# Nanobody design review: a Demequina RraB domain protein

Target, a regulator of ribonuclease activity B domain-containing protein from Demequina: MGLFSSLTGGRRKRVEPYGLWSDDAEQLERFVERGGAAEVPRDSEFSVSFSKEEAAREAGKALAEQRMRGELVAPSHGVDEWSILIYGRDQPLVPDFLRETVDMVERVAAEHGGEYEGWVAMYTAQEKAEWGVEPLFED

Starting nanobody (VHH): QVQLVESGGGLVQPGRSLRLSCAASGYPLSNLNMAWYRQAPGKQRELVASIDTSGSTKYADSVKGRFTISRDNGKNTVYLQMNSLKPEDTAVYYCNVVWYDYWGQGTQVTVSS

Folding the sequences together gives this model.
């Protein structure tokens, strides 16, 4: 139940002291509360979405000019939008990294009529072992 | 917004079935390995079932033959079908993107006679 429930279709607000969107700040807090080592570098992915293919492709070009590595993902039945997944390689989950990256990807997405959707982060090897999250997958 | 949303938990009698769902928004699941975990009070979290991007599945010994993990790429959703439920299956069940800090909120399953 949030500030954006009825006004502008879910507009988020930036929160201090880091200037992160409230959703991003909460996600980081939960990670740290679970014992996550935010300062240890890891891979992460950021998602932006577009209603039209042409807009996504133009945004992808703009992101590449900013040296952001990403992947264009076509719509599917469960996801009715074009997405770009932007990779953060070997970066700590610190507010400066998150804010700088989110600001960049959201700005480029908005310039092409898209929206920033959020991020996910991979566990480090130590976290995988300590938290019992190793998969059953073979080799 | 990138979120996992879990549903389908509840209170059921032994021998009954439940189907858990894990839906994502803002991020396509079809390219991700997915898993279900569970945690009973006073016990460590345990991996229940996993499914990779090719559809290959693995199960914990305690649930083999009774539980089935599956995915519906058209709905961006992963399921856990739980048949022949037993009291020892009582736990909070969590959906997870394998190797990522990307979890659902958990859904309670209680099997009680």
């Amino acid at each position: 139940m949030g500030l954006f429930s009825s006004l502008t279709g879910g507009r988020r607000k930036r929160v201090e002291p880091y200037g992160l969107w409230s959703d991003d700040a909460e996600q980081l807090e939960r990670f740290v509360e679970r014992g996550g080592a935010a300062e240890v570098p890891r891979d992460s992915e950021f998602s932006v979405s577009f209603s039209k293919e042409e807009a996504a492709r133009e945004a992808g070009k703009a992101l590449a000019e900013q040296r952001m590595r990403g992947e264009l993902v076509a719509p599917s039945h469960g996801v009715d939008e074009w997405s770009i997944l932007i990779y953060g390689r070997d970066q700590p989950l610190v507010p400066d990294f998150l804010r700088e990256t989110v600001d960049m990807v959201e700005r480029v997405a908005a310039e092409h009529g898209g929206e920033y959707e959020g991020w996910v982060a991979m566990y480090t090897a130590q976290e995988k072992a300590e938290w019992g999250v190793e998969p059953l997958f073979e080799d | 917004q990138v979120q996992l949303v879990e549903s389908g938990g509840g209170l059921v009698q032994p021998g009954r079935s439940l189907r858990l769902s894990c839906a994502a928004s803002g991020y396509p699941l079809s390219n991700l390995n997915m898993a279900w975990y569970r945690q009973a009070p006073g016990k460590q979290r345990e991996l229940v079932a996993s499914i990779d991007t090719s559809g290959s599945t693995k199960y914990a010994d305690s649930v083999k033959g009774r539980f089935t993990i599956s995915r519906d790429n058209g709905k961006n959703t992963v399921y856990l079908q739980m048949n022949s439920l037993k009291p020892e299956d009582t736990a909070v069940y969590y959906c997870n993107v394998v190797w990522y800090d990307y979890w659902g909120q958990g859904t309670q399953v209680t099997v009680s006679s």

The site comprised a strand surface including target Glu45 and Val120, a helix bearing Phe31 and Arg34, and a loop running through Pro135, Leu136 and Phe137. The binder's CDR3 lay along target residues 120 to 123, CDR1 met the strands, and CDR2 faced the loop. Numbering is sequential along each chain, with no antibody scheme. All structures and binding outcomes were computed, not measured.

## CDR3 and its neighbouring loop

Round 1 made p.Tyr100Leu. Binder Tyr100 had hydrogen-bonded to target Glu45 and packed against Val120, Ala121 and Met122. With this edit, binding was expected to decrease relative to the current lead, then the starting design. No reliable pose emerged. Leucine kept the hydrophobic character but probably missed the ring's reach and its hydroxyl.

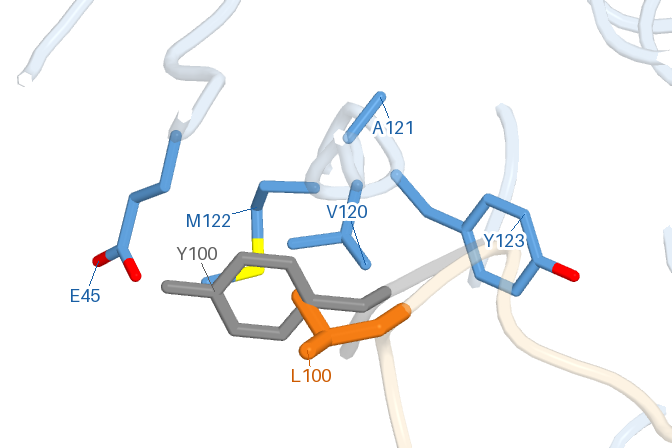
The p.Tyr100Leu edit near target Glu45, Val120 and Met122, with the old side chain gray, the new one orange and target residues blue. Each close-up shows one of several predicted models, with close polar atoms joined by dashes; the text follows the consensus of the predictions, so the two can differ.

Round 2 combined p.Tyr100Met with p.Tyr102Glu, replacing the Glu45 partner and a second tyrosine that rested on target Val120. The predicted bottom line was poorer binding. The placement was uncertain, and neither edit was isolated. Methionine lacked the hydroxyl, while glutamate may have suited a nonpolar valine poorly.

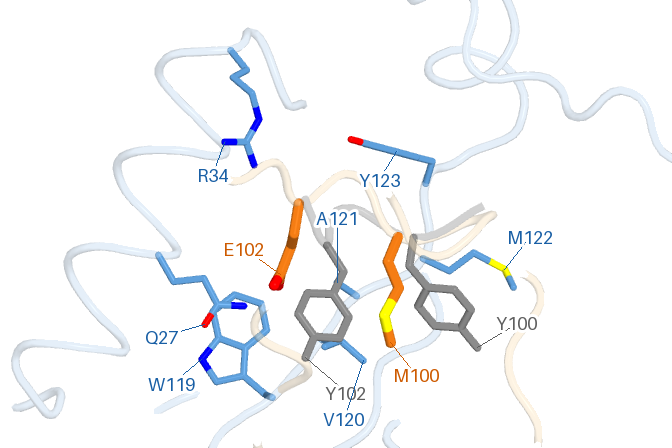
The p.Tyr100Met and p.Tyr102Glu variant laid onto the lead's pose, near target Trp119, Val120 and Met122.

Round 3 tried p.Tyr100Asp, again removing the ring that spanned target Glu45 and Met122. This binder was predicted to bind far more weakly than the current lead. It had no dependable pose. Aspartate likely both gave up the packing and brought negative charge near Glu45.

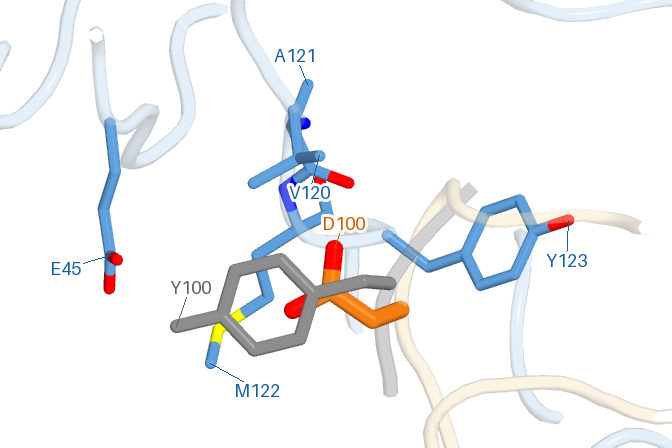
The p.Tyr100Asp variant laid onto the lead's pose, near target Glu45, Val120 and Met122.

Round 4 made p.Asp101Tyr. Binder Asp101 had formed a salt bridge with target Arg34, hydrogen-bonded to Tyr123, packed against Phe31 and Tyr123, and paired backbones with Ala121. The variant was modelled to bind much worse. Its position could not be trusted, but a bulky neutral ring plausibly made a poor substitute for that compact charge.

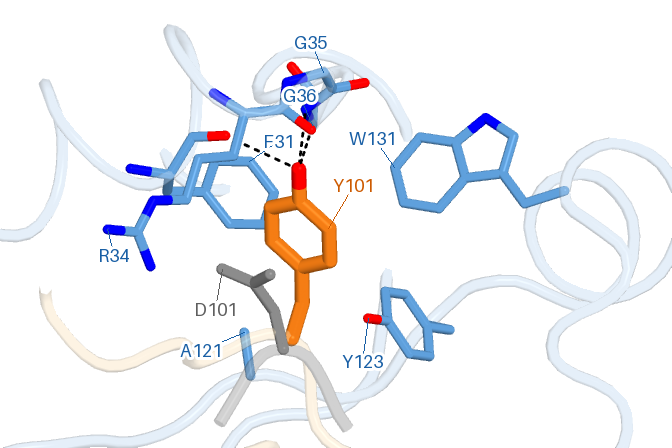
The p.Asp101Tyr edit near target Phe31, Arg34 and Tyr123.

Round 5 paired p.Tyr59Phe, at a CDR2 residue without steady target contact, with p.Tyr100Asn at the Glu45 partner. Binding was expected to fall far below that of the current lead. No convincing complex formed. Asparagine was probably too short and polar to replace the ring, although the edit at 59 could have contributed.

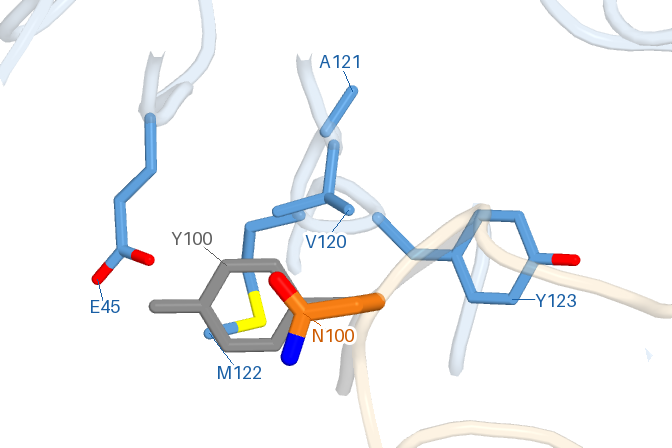
The p.Tyr100Asn edit near target Glu45, Val120 and Met122.

Round 6 tested p.Asp101Ile, replacing the carboxylate that engaged target Arg34 and Tyr123. The computed verdict was poorer binding. The pose was again unresolved. Isoleucine could offer packing to target Phe31, but neither a salt bridge nor a side-chain hydrogen bond.

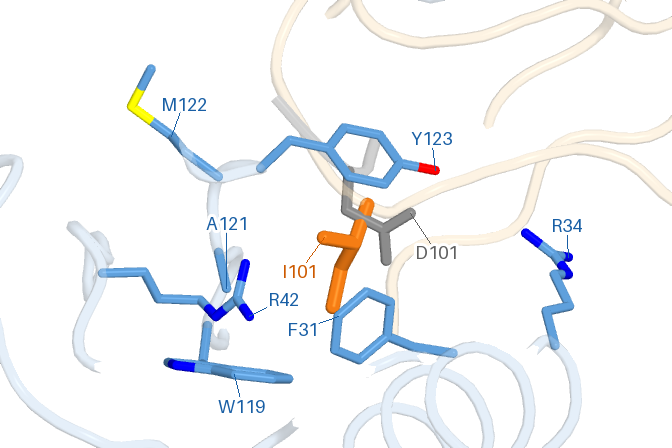
The p.Asp101Ile edit near target Phe31, Arg34 and Tyr123.

Round 7 made p.Thr53Ser in CDR2, where the threonine had no steady target contact. This binder was predicted to bind more strongly and became the current lead. Serine made no steady contact either, so the contacts did not explain the gain.

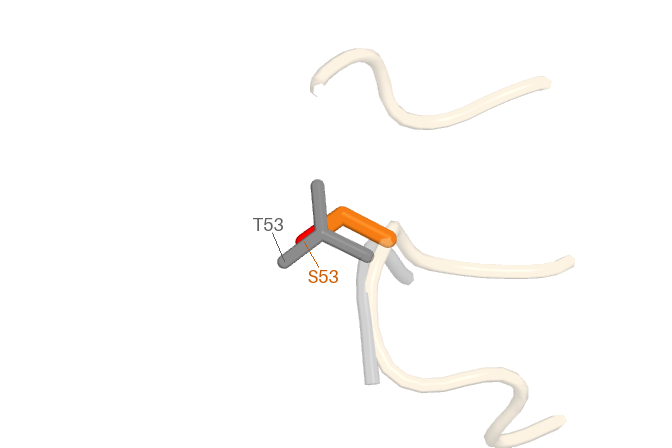
The p.Thr53Ser edit, with no target residue close enough to draw.

Round 8 introduced p.Asp101Gly, removing the side chain that met target Phe31, Arg34 and Tyr123. The variant was predicted to bind far worse. It lacked a reliable pose. Since aromatic, aliphatic and minimal replacements had all fared badly, the lost carboxylate was a likelier common cause than crowding.

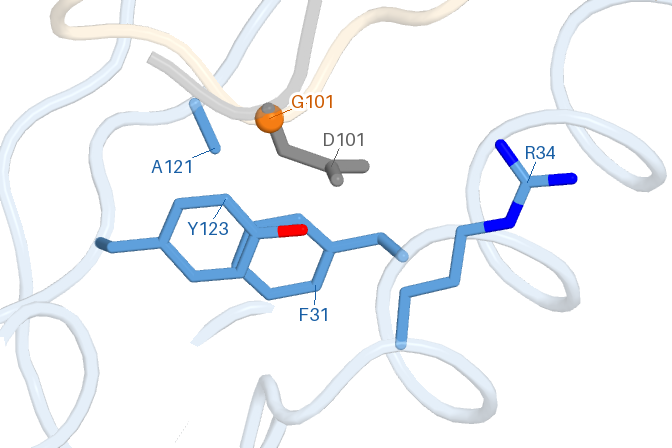
The p.Asp101Gly edit near target Phe31, Arg34 and Tyr123.

Round 9 combined p.Trp99Tyr and p.Tyr102Met. Binder Trp99 had paired backbones with target Tyr123 and packed against Lys128 and Pro135, while Tyr102 lay on Val120. Binding was expected to increase greatly, and both edits entered the current lead.

Tyr99 kept those contacts and added target Glu138, while Met102 stayed on Val120. Elsewhere, binder Asn31 gained a hydrogen bond to Glu71, Val2 reached Val120, and Tyr27 reached Ser47. Some contacts with target Glu117 and Gly78 disappeared. A smaller ring and a flexible side chain may have let the binder settle better, but their contributions could not be separated.

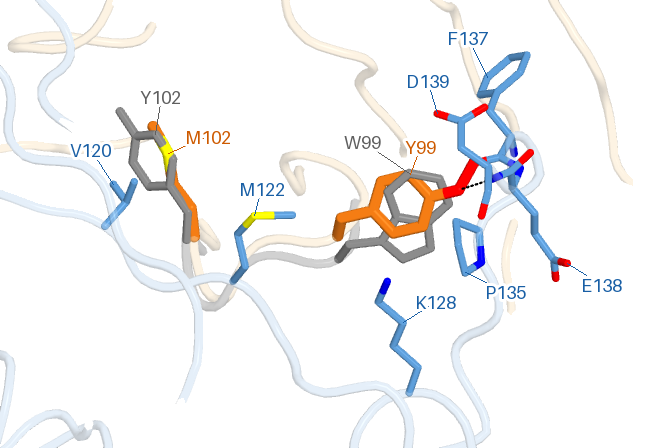
The p.Trp99Tyr and p.Tyr102Met edits near target Val120, Lys128, Pro135 and Glu138.

## CDR2 and the Phe137 loop

Round 10 made p.Asp52Glu, lengthening a binder side chain that rested on target Phe137. On balance, predicted binding was unaffected, and the current lead stood. Glutamate kept that contact, and binder Lys58 also reached Phe137. The position apparently had room for a slightly longer acid.

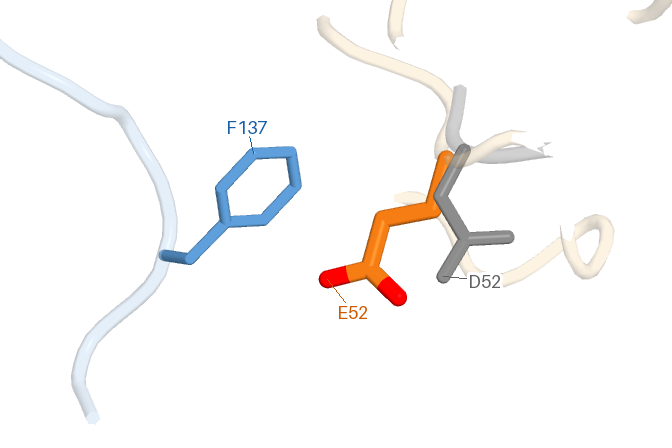
The p.Asp52Glu edit beside target Phe137.

Round 11 combined p.Asn33Gly and p.Ser50Asp. Both original residues had touched target Phe137, and Ser50 also met Leu136. This binder was predicted to bind about as strongly as the current lead and was not kept. Gly33 lost contact, whereas Asp50 added packing on Pro135 and a hydrogen bond to the Leu136 backbone. Binder Lys58 and Val98 also reached Phe137, so gains and losses may have cancelled.

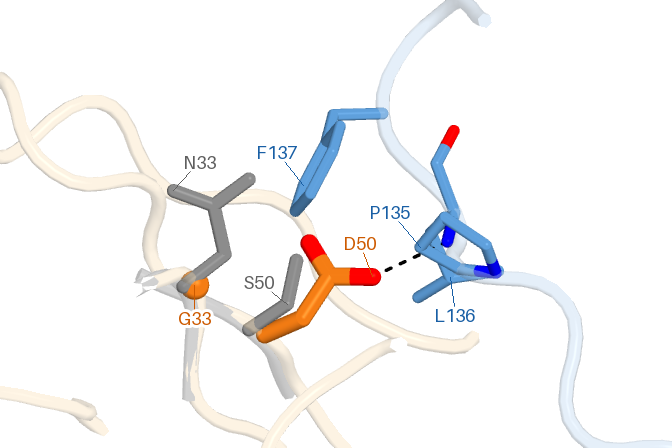
The p.Asn33Gly and p.Ser50Asp edits near target Pro135, Leu136 and Phe137.

Round 12 placed p.Asp52Tyr at the residue lying against target Phe137. The variant was modelled to bind much worse. Tyrosine packed against Leu136 and Phe137 and hydrogen-bonded to their backbones, but the pose shifted. Binder Val2 left Val120, Tyr27 lost its packing on Glu45, and Asn31 lost its bond to Glu71. Accommodating the ring probably cost more across the interface than it gained locally.

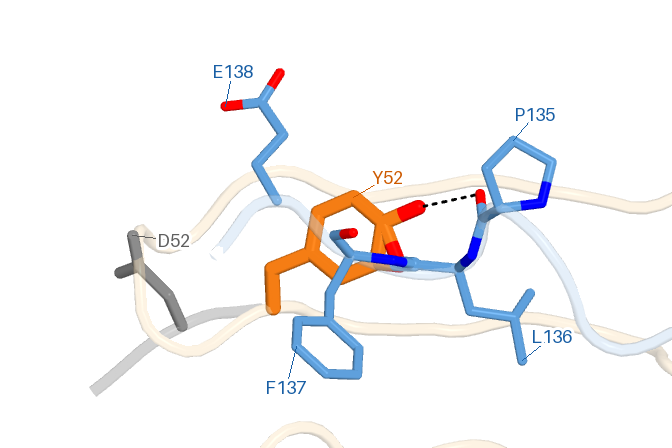
The p.Asp52Tyr edit near target Leu136 and Phe137.

## CDR1 and the strand surface

Round 13 paired p.Pro28Thr with p.Asp52Thr. In the current lead, binder Pro28 nestled against target Val73, Ser83 and Leu85, and Asp52 against Phe137. Binding was expected to decrease sharply. Thr52 retained its contact, but Thr28 only grazed Val79. The binder shifted, losing the bond from its Asn31 to target Glu71 and Tyr27's packing on Glu45 and Ser47. Losing proline's fit was a plausible cause, though not an isolated one.

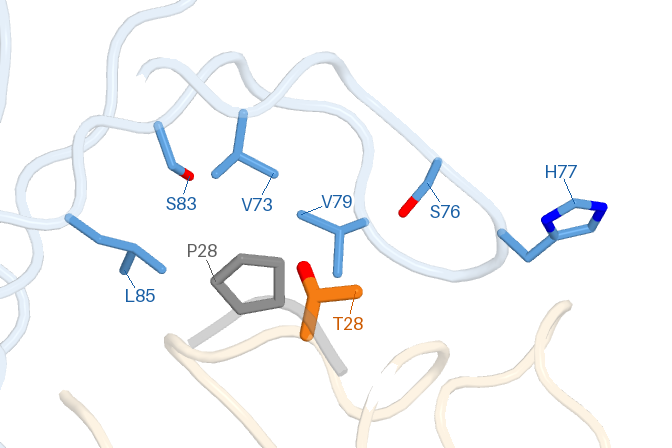
The p.Pro28Thr edit near target Val73, Val79, Ser83 and Leu85.

Round 14 combined p.Pro28Ala, at the residue seated on target Val73, Ser83 and Leu85, with p.Ser56Asp, where serine just brushed Phe137. The predicted result was far poorer binding. Ala28 scarcely reached Val79, Asp56 made no steady contact, and the pose moved again. Together, the two Pro28 variants suggested that its ring both filled a mostly nonpolar patch and held CDR1 in shape, although each carried another edit.

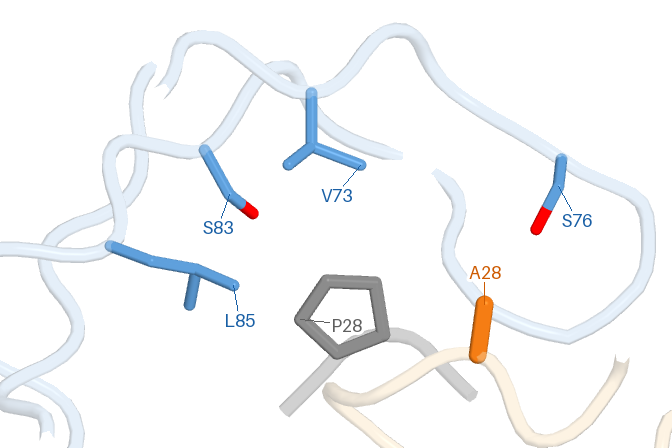
The p.Pro28Ala edit near target Val73, Ser83 and Leu85.

Round 15 made p.Leu32Arg, at a CDR1 leucine without steady target contact. This binder was predicted to bind more strongly and became the current lead. Arg32 formed salt bridges with target Glu45 and Glu71, while binder Tyr27 gave up packing on Glu45 and Ser47. A long, positive side chain reaching the acidic pair likely outweighed that loss.

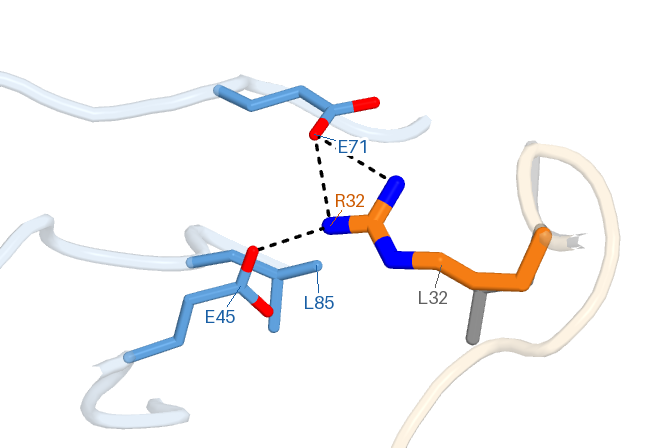
The p.Leu32Arg edit near target Glu45, Glu71 and Leu85.

## The rim around Leu136

Round 16 made p.Tyr59Val, where the binder's tyrosine only skimmed target Leu136. The variant was expected to bind about the same and was set aside. Valine made no steady contact, suggesting that the ring had contributed little.

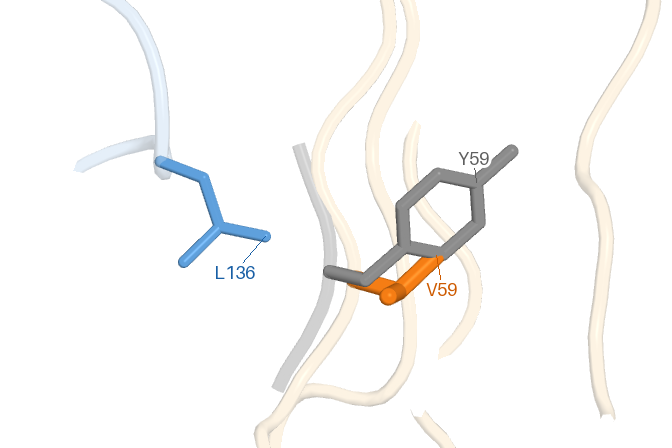
The p.Tyr59Val edit near target Leu136.

Round 17 tested p.Ser50Arg, replacing a serine that lay against target Phe137. Binding was expected to stay level with the current lead, which was retained. Arg50 packed against Pro135 and hydrogen-bonded to its backbone. Binder Leu47 moved from Leu136 to Phe137, while Asn33 and Asp52 lost Phe137. The edit seemed to trade contacts without a net benefit.

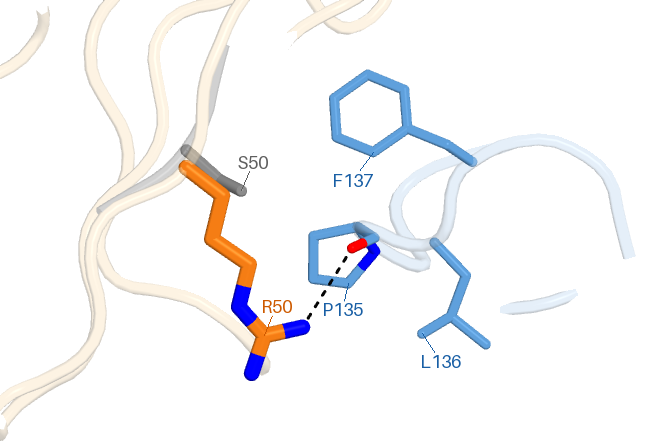
The p.Ser50Arg edit near target Pro135, Leu136 and Phe137.

Round 18 made p.Lys58Val. Binder Lys58 had packed against target Leu136 and formed a salt bridge with Asp139. Predicted binding was essentially unaffected, and the edit was not kept. Valine preserved the packing without the salt bridge, which was perhaps too exposed to solvent to matter much.

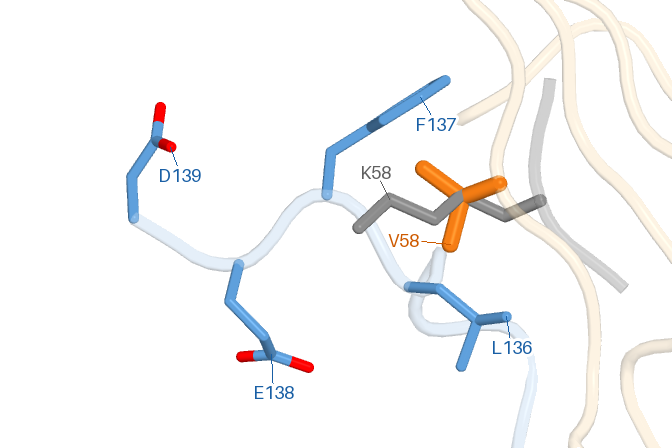
The p.Lys58Val edit near target Leu136 and Asp139.

## What the target asked of a binder

The best design carried p.Leu32Arg, p.Thr53Ser, p.Trp99Tyr and p.Tyr102Met. It had a confidently modelled interface and was predicted to bind far better than the start.

Final nanobody: QVQLVESGGGLVQPGRSLRLSCAASGYPLSNRNMAWYRQAPGKQRELVASIDSSGSTKYADSVKGRFTISRDNGKNTVYLQMNSLKPEDTAVYYCNVVYYDMWGQGTQVTVSS

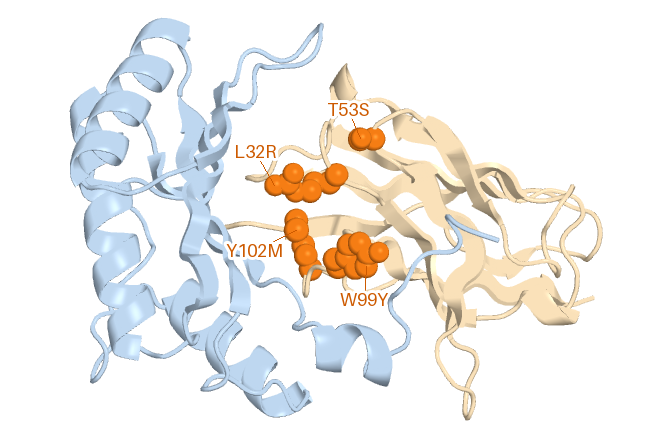
The final complex, with the target pale blue, the binder pale orange and side chains differing from the start as orange spheres.

The predictions favored a CDR3 anchored by binder Tyr100, with its ring on target Val120 and Met122 and its hydroxyl at Glu45, and by Asp101, with its carboxylate at Arg34 and Tyr123. Tyr99 against target Lys128 and Pro135 and Met102 on Val120 were favored as a pair. In CDR1, they favored arginine at 32 for the target's Glu45 and Glu71 and, less certainly, the rigid Pro28 against Val73 and Leu85. Serine was preferred to threonine at 53 for no evident reason.

Binder positions 50, 58 and 59 tolerated different side chains without predicted gain, and 52 accepted either acid. The predictions argued against nonaromatic replacements at 100, removing the charge at 101, replacing Pro28, and placing a bulky ring at 52, where added local contacts came with a shifted pose and a poorer fit on the strands.